# Fitting a minibinder to a DUF992 protein

The site on this DUF992 domain-containing protein from Bradyrhizobium posed a mixed chemical problem. Its strands carried mostly nonpolar side chains, while its loops presented charges, amides and exposed backbone. A binder had to cover the first kind of surface without leaving the second short of hydrogen-bond partners.

Target sequence: MKPSRRACAAGLALGLLTASGTARADTIARYDCTIVGTVGIEPIGDRPGHMLVSLQYSCIGIDGLMKGATYTANVSSEWENQKGTYLYGAGIHRMTDGYAVAVLSDGTGSVVMKDGAPAISEATGKVVFKLASGRFAALAGRTANFTARLVGPGHLVYELTD

Starting binder, a helical miniprotein of 77 residues: SEEELYEALMEILERAQEIFRSDPDKSAELADYFFQIIFFVQALMNPDDYDVDDDEFDRTLDNLEELAEEMVEEYGN

Folding the sequences together gives this model.
């Protein structure tokens, strides 16, 4: 049985939420992301199911200032009891005329169970842009909010707003 | 019994971790199985913390057993 992962993705109409909730929030980027490389899931060792998770993403910008850019990132998080706390995250946004480095300042994730299976997996937090140049130059030194939502096996939507 | 459940859940978790570690090249697809198994085990061990009532408990246990069997069949050799 493959519970709900694709059904959850099909049921969310992002355009409607964007129109209603973002009248003043500017979308810096929306990325379509794939988990790449080796996934790390290791016990911390103090309690069953208390895990250190390490992930790498490769993303393509589908909307916003960074449309057409690539974003590659590494993150590490600690998970227990359907909740995660991000310990480290950093990545690079690239396109022909734009470059930016983003570093996680804080983030949390959660999983909601439905019908005895994970149904919704979301993470939110903040990143700080360090170096930013070219068309991304105005981002240098600024903080942005991120959201990440799992939309299928190994696939997520990553959104940056300010 | 609670002790029998705990031991069965730990055995499943350990087996899933063995399979996950056995093929680093497939870690992304194995992560889908292992991550779900971890969440099922935690929910069954702490049903109040996960808002799991008796009906949901039975479904979660069935889902765990089915997922663990599938992982072993596809990847366990």
């Amino acid at each position: 049985m493959k519970p709900s992962r694709r059904a959850c993705a099909a049921g969310l109409a992002l355009g409607l939420l964007t129109a209603s909730g973002t009248a003043r929030a500017d979308t810096i980027a929306r990325y379509d992301c794939t988990i790449v490389g080796t996934v790390g899931i290791e016990p911390i060792g103090d309690r069953p199911g208390h895990m250190l998770v390490s992930l790498q993403y490769s993303c393509i910008g589908i909307d916003g200032l960074m449309k057409g850019a690539t974003y590659t990132a590494n993150v590490s998080s600690e998970w227990e009891n359907q909740k995660g706390t991000y310990l480290y995250g950093a990545g690079i946004h690239r396109m022909t005329d734009g470059y930016a480095v983003a570093v996680l300042s804080d983030g949390t994730g959660s999983v909601v169970m439905k019908d005895g299976a994970p149904a919704i997996s979301e993470a939110t937090g903040k990143v700080v842009f360090k170096l930013a140049s070219g068309r991304f130059a105005a981002l240098a030194g600024r903080t942005a909010n991120f959201t990440a939502r799992l939309v299928g096996p190994g696939h997520l939507v990553y959104e940056l707003t300010d | 019994s609670e002790e029998e459940l705990y031991e069965a859940l730990m055995e499943i978790l350990e087996r899933a971790q063995e399979i996950f570690r056995s093929d680093p090249d497939k870690s992304a697809e194995l992560a889908d199985y292992f991550f779900q198994i971890i969440f099922f085990v935690q929910a069954l061990m702490n049903p109040d913390d996960y808002d799991v009532d008796d009906d949901e408990f039975d479904r979660t246990l069935d889902n765990l057993e089915e997922l663990a069997e599938e992982m072993v069949e596809e990847y366990g050799n």

All structures and binding effects here came from computation, not measurement. Each trial mutated the reference, meaning the best design so far, and was compared with it. Residues belong to the binder unless assigned to the target.

## Trial 1

Phenylalanine 20 to isoleucine, glutamine 36 to glutamate and phenylalanine 39 to isoleucine had a strongly unfavorable predicted effect on binding. In the reference, Phe20 lay against target Val39 and Ile41, Gln36 against target Pro118, and Phe39 against target Trp79, Gln82 and Val111. The variant could not be placed reliably and was dropped. Smaller side chains and a new charge may have spoiled this largely nonpolar fit.

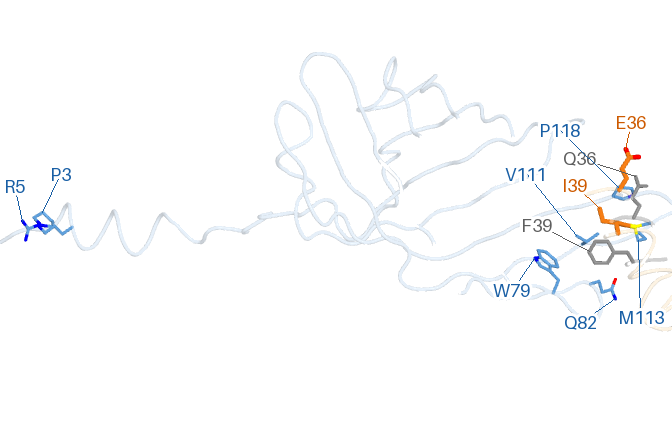
Phenylalanine 39 to isoleucine and glutamine 36 to glutamate near target Trp79, Val111 and Pro118, with old side chains gray, new ones orange and target residues blue. Throughout, dashed lines are the polar contacts of just the one model drawn; the text counts only contacts that most of the models share.

## Trial 2

Leucine 13 to tyrosine, tyrosine 50 to valine and glutamate 56 to proline appeared highly detrimental to modelled binding. Leu13 had only grazed target Gly49, but Tyr50 had hydrogen-bonded to target Asn81, and Glu56 to the backbone of target Asp115. No dependable pose emerged, and the reference stood. Both polar contacts were probably lost, and proline may have distorted helix 3.

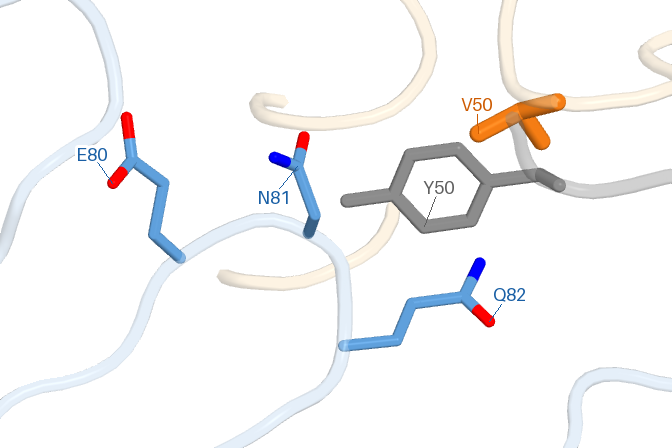
Tyrosine 50 to valine beside target Glu80, Asn81 and Gln82.

## Trial 3

Given phenylalanine 20 to histidine, serine 27 to alanine and phenylalanine 34 to tyrosine, predicted binding dropped sharply. Both phenylalanines had covered target Ile41, and Ser27 had hydrogen-bonded to the backbone of target Val39. More polar rings or the missing serine hydroxyl could have been responsible, but the pose was uncertain. The set was discarded.

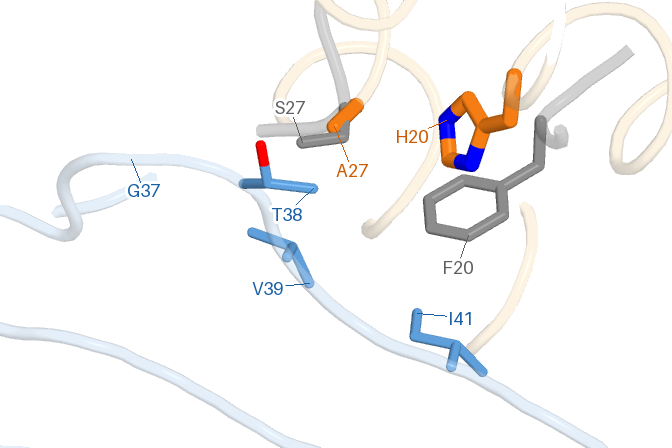
Phenylalanine 20 to histidine and serine 27 to alanine, overlaid on the reference pose near target Val39 and Ile41.

## Trial 4

For phenylalanine 40 to isoleucine, asparagine 46 to aspartate and glutamate 56 to isoleucine, the computed effect on binding was unfavorable. Phe40 had covered target Met113 and Gly116 through Pro118, while Asn46 had skimmed target Asn81. The variant lacked a reliable pose and was not kept. One possible cost was that isoleucine could not reproduce the Glu56 hydrogen bond to the target backbone.

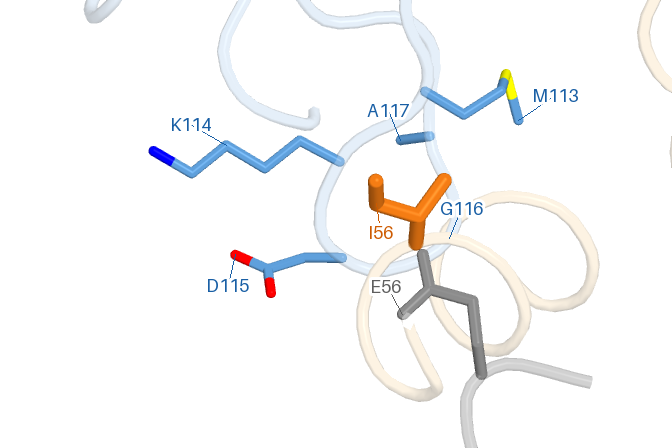
Glutamate 56 to isoleucine, overlaid on the reference pose near target Met113 through Ala117.

## Trial 5

Methionine 10 to tyrosine, isoleucine 38 to asparagine and phenylalanine 39 to leucine were unfavorable for predicted binding and were set aside. Met10 had rested on target Pro48, Ile38 on target Gly49 and Met51, and Phe39 on the patch around target Trp79. A polar amide plausibly suited target Met51 poorly, though no trustworthy pose supported that reading.

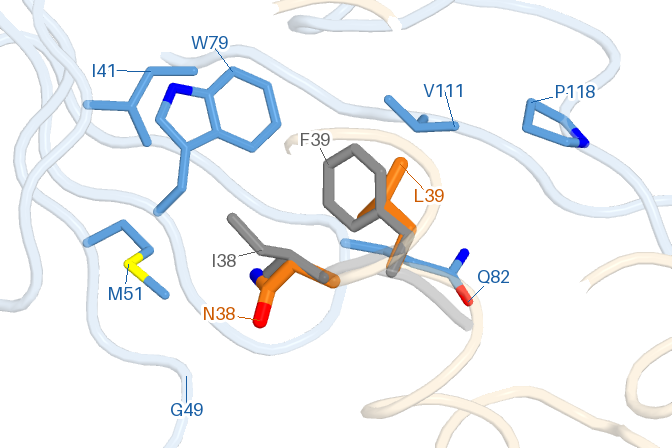
Phenylalanine 39 to leucine and isoleucine 38 to asparagine near target Met51, Trp79 and Val111.

## Trial 6

Phenylalanine 34 to tyrosine, phenylalanine 39 to tyrosine, aspartate 49 to glutamate and tyrosine 50 to phenylalanine appeared beneficial to modelled binding, and all entered the reference. Tyr34 kept target Ile41 and added target Met51, whereas Tyr39 retained only target Gln82. Glu49 just reached target Asn81. Phe50 still lay on target Asn81 and Gln82 without the tyrosine's hydrogen bonds, suggesting that these were dispensable. No single mutation could be credited.

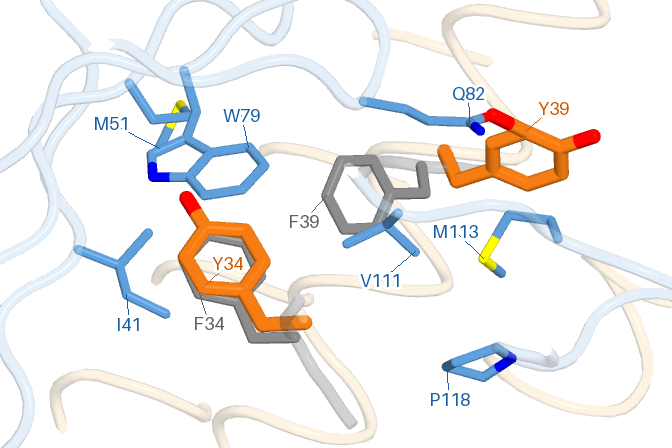
Phenylalanines 39 and 34 to tyrosine near target Ile41, Met51, Trp79 and Gln82.

## Trial 7

With glutamine 17 to arginine, tyrosine 34 to histidine and glutamine 42 to glutamate, predicted binding fell steeply, so the reference stood. Gln17 had contacted target Pro43, and Tyr34 target Ile41 and Met51. Gln42 had hydrogen-bonded to the backbone of target Gly49 and Asn81. Charged glutamate lacks the amide's hydrogen-bond donor, which may have mattered, but the variant's placement was unresolved.

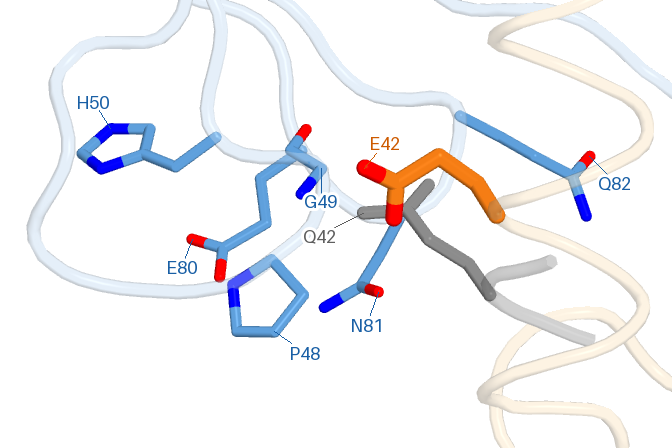
Glutamine 42 to glutamate near target Pro48, Gly49 and Asn81.

## Trial 8

The computed effect of arginine 21 to aspartate, isoleucine 38 to proline and phenylalanine 40 to valine on binding was strongly unfavorable. Arg21 had formed a salt bridge with target Glu42 and Ile38 had covered target Gly49 and Met51, while Phe40 by now only brushed target Gly116. Charge repulsion and a proline within helix 2 were likely liabilities. The variant had no credible pose and was dropped.

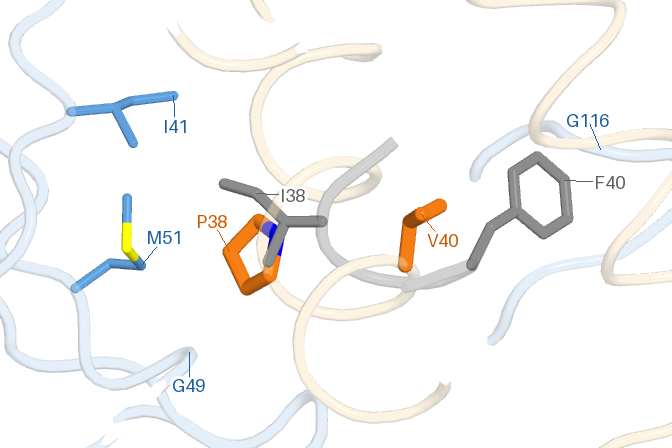
Isoleucine 38 to proline and phenylalanine 40 to valine near target Gly49, Met51 and Gly116.

## Trial 9

Phenylalanine 40 to serine, glutamine 42 to leucine and aspartate 62 to glutamate had a strongly favorable predicted effect on binding and were carried forward. Leu42 exchanged backbone hydrogen bonds for packing against target Pro48 and Gly49. Ser40 lightly touched target Met113 and Pro118, and position 62 had no lasting contact before or after.

Nearby, Phe35 moved from target Ile41 and Val53 to target Val111. Tyr39 took over target Met51 from Tyr34 and hydrogen-bonded to the backbone of target Asn81. Removing an underused ring while adding leucine may have let helix 2 settle better.

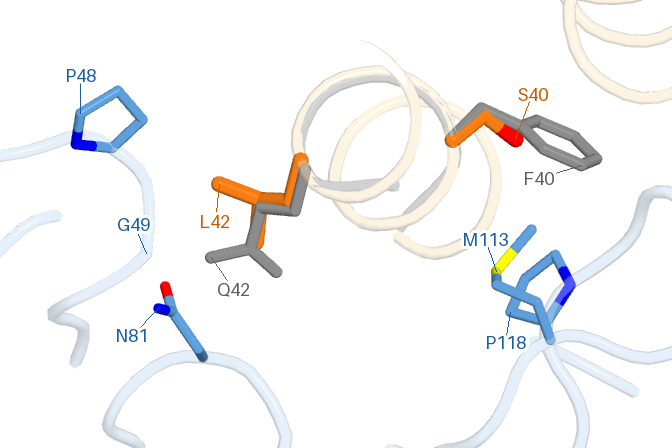
Glutamine 42 to leucine and phenylalanine 40 to serine near target Pro48, Gly49 and Met113, with the old binder overlaid on the new pose.

## Trial 10

Phenylalanine 20 to tyrosine appeared detrimental to modelled binding and was not kept. Tyr20 hydrogen-bonded to the backbone of target Val39 but gave up packing on target Val39 and Ile41. Ser27 also lost its hold on target Val39. The new bond apparently did not repay these losses, even with added contacts elsewhere to target Thr38 and Asn81.

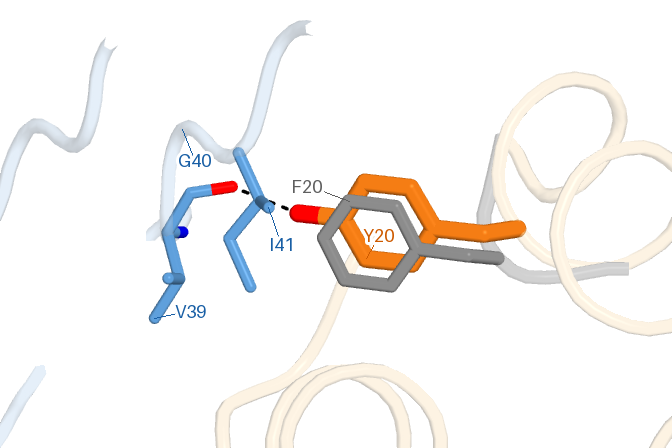
Phenylalanine 20 to tyrosine beside target Val39, Gly40 and Ile41.

## Trial 11

Given lysine 26 to arginine, tyrosine 39 to methionine and arginine 59 to lysine, predicted binding rose, and this became the reference. Met39 gave up target Met51 and a backbone hydrogen bond, but gained target Trp79 while keeping target Asn81, Val111 and Pro118. Lys59 formed a salt bridge with target Asp115, and Glu49 a backbone hydrogen bond to target Gln82. Position 26 still made no steady contact. Methionine's flexibility and the new charge pair could each have helped.

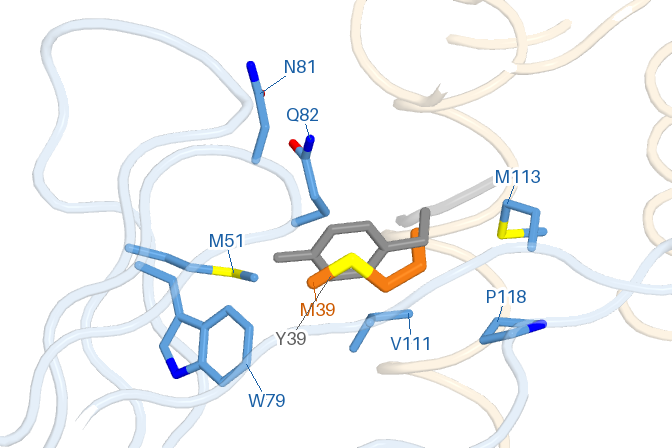
Tyrosine 39 to methionine among target Met51, Trp79, Asn81, Val111 and Pro118.

## Trial 12

For phenylalanine 50 to tryptophan, the computed effect on binding was essentially null. The larger ring kept target Asn81 and Gln82, hydrogen-bonded to the former and reached target Val111 through Met113. However, Met39 and Glu49 lost contacts with the target's Asn81 loop, which perhaps cancelled the gain. Phe50 stayed.

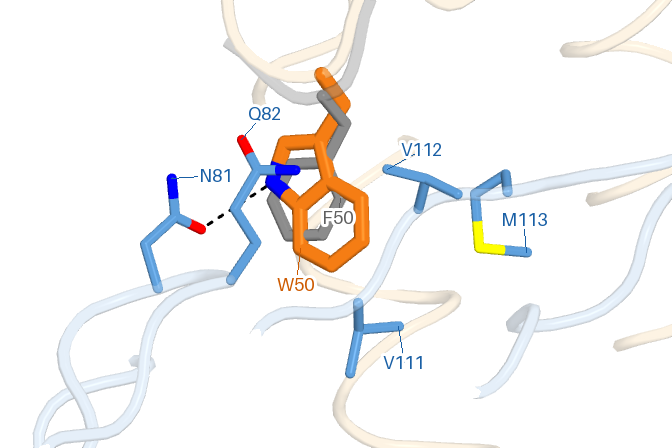
Phenylalanine 50 to tryptophan near target Asn81, Gln82 and Met113, with the old binder overlaid on the new pose.

## Trial 13

Glutamate 65 to isoleucine was about neutral for predicted binding and was not adopted. Neither side chain at this helix 3 position engaged the target steadily, which probably explained why removing a charge mattered so little.

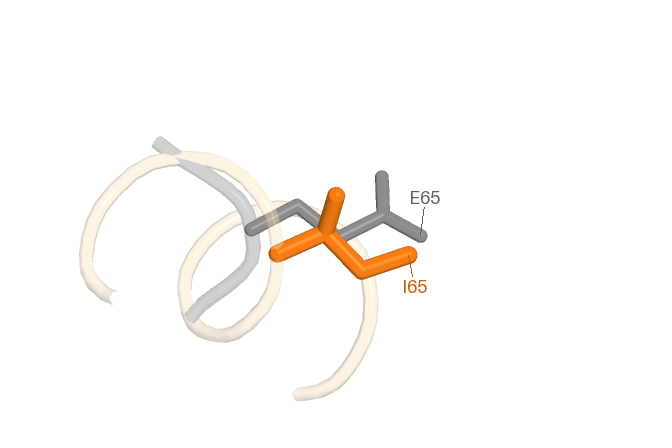
Glutamate 65 to isoleucine, with no target residue close enough to draw.

## Trial 14

Phenylalanine 20 to tyrosine, serine 27 to isoleucine, alanine 31 to arginine and tyrosine 34 to isoleucine appeared severely detrimental to modelled binding. The original residues had all gathered around target Val39 and Ile41. Tyr20 had already been unfavorable alone, and a bulky, charged Arg31 may have crowded this nonpolar patch. No reliable pose was found, and the reference stood.

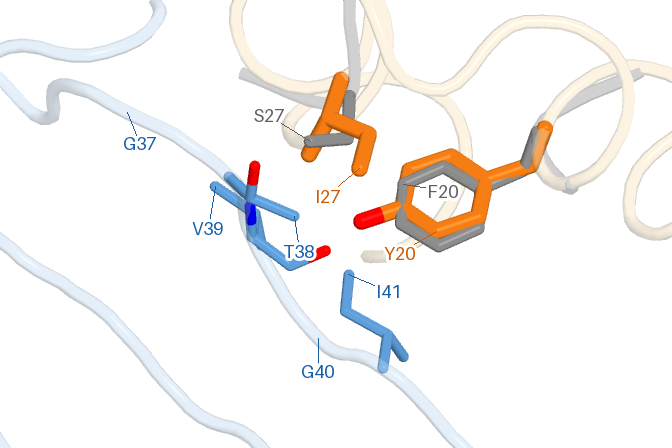
Phenylalanine 20 to tyrosine and serine 27 to isoleucine, overlaid on the reference pose near target Val39 and Ile41.

## Trial 15

With lysine 59 to glutamine, predicted binding stayed roughly level. The salt bridge to target Asp115 gave way to a hydrogen bond with that residue's backbone and packing on target Gly116. One polar contact seemed to substitute for another, amid small shifts elsewhere. Lys59 was retained.

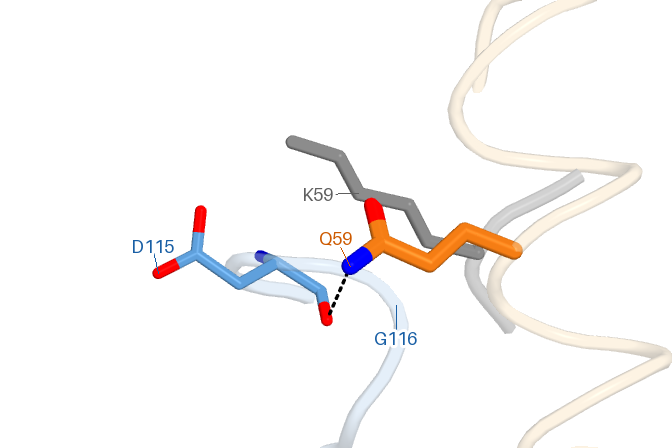
Lysine 59 to glutamine beside target Asp115 and Gly116.

## Trial 16

The computed effect of glutamine 17 to tyrosine, arginine 21 to tyrosine and glutamate 49 to glutamine on binding was unfavorable, and none was kept. Position 17 remained marginal near target Pro43, while Gln49 added contacts with target Gln82. Tyr21 hydrogen-bonded to target Glu42 and the backbone of target Ile41 in place of the salt bridge, and Leu42 lost target Pro48. These losses may have outweighed the new hydrogen bonds.

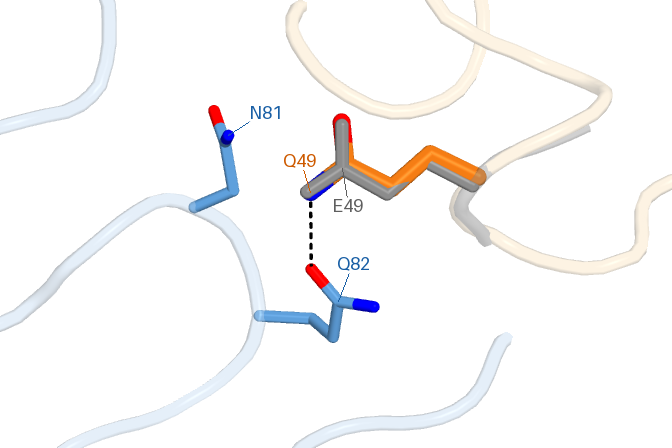
Glutamate 49 to glutamine beside target Asn81 and Gln82.

## Trial 17

Serine 27 to aspartate had a favorable predicted effect on binding and was kept. Asp27 lost serine's hydrogen bond and only grazed target Gly37 and Val39, and Phe20 also slipped off target Val39. In exchange, Asp25 made a backbone hydrogen bond to target Thr38, while Arg26 leaned on that threonine and paired backbone to backbone with target Val39. The benefit therefore seemed indirect, arising from a repositioned binder loop.

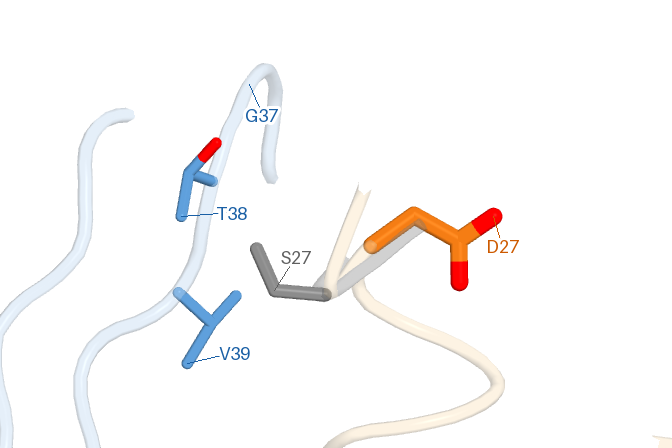
Serine 27 to aspartate near target Gly37, Thr38 and Val39.

## The final design

The best design overall came from trial 17: SEEELYEALMEILERAQEIFRSDPDRDAELADYYFQIIMSVLALMNPDEFDVDDDEFDKTLENLEELAEEMVEEYGN

It differed from the start in carrying Arg26, Asp27, Tyr34, Met39, Ser40, Leu42, Glu49, Phe50, Lys59 and Glu62. Its predicted binding was far better, and its interface was modelled with confidence.

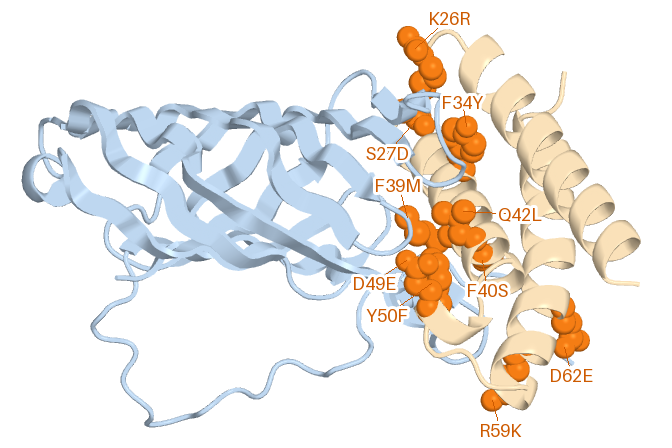
The final complex, with the target pale blue, the binder pale orange and the side chains that differ from the start as orange spheres.

## What this target wants

The predictions favored a nonpolar center built mainly on helix 2. Aromatic Phe20 and Tyr34 covered target Ile41, and small Ala31 sat against target Val39. Phe35, Ile38 and flexible Met39 shared the patch formed by target Met51, Trp79 and Val111, while Leu42 met target Pro48 and Gly49. A small residue sufficed at position 40, and either phenylalanine or tryptophan served at 50.

Around that center, the favored design paired Arg21 with target Glu42, and Glu29 and Glu70 with target Arg5. Hydrogen bonds linked the binder's 25–27 loop to target Thr38 and Val39, Glu49 to target Asn81 and Gln82, and Glu56 and Asn63 to the backbone around target Asp115. Lysine and glutamine did about equally well at 59.

The predictions disfavored tyrosine at 20. Less certainly, because the mutations came in groups, they argued against prolines within helices, replacing Arg21, placing polar or charged side chains at 31 and 38, and glutamate at 42. Extra hydrogen bonds or a larger ring did not ensure better predicted binding when neighboring contacts were lost in exchange.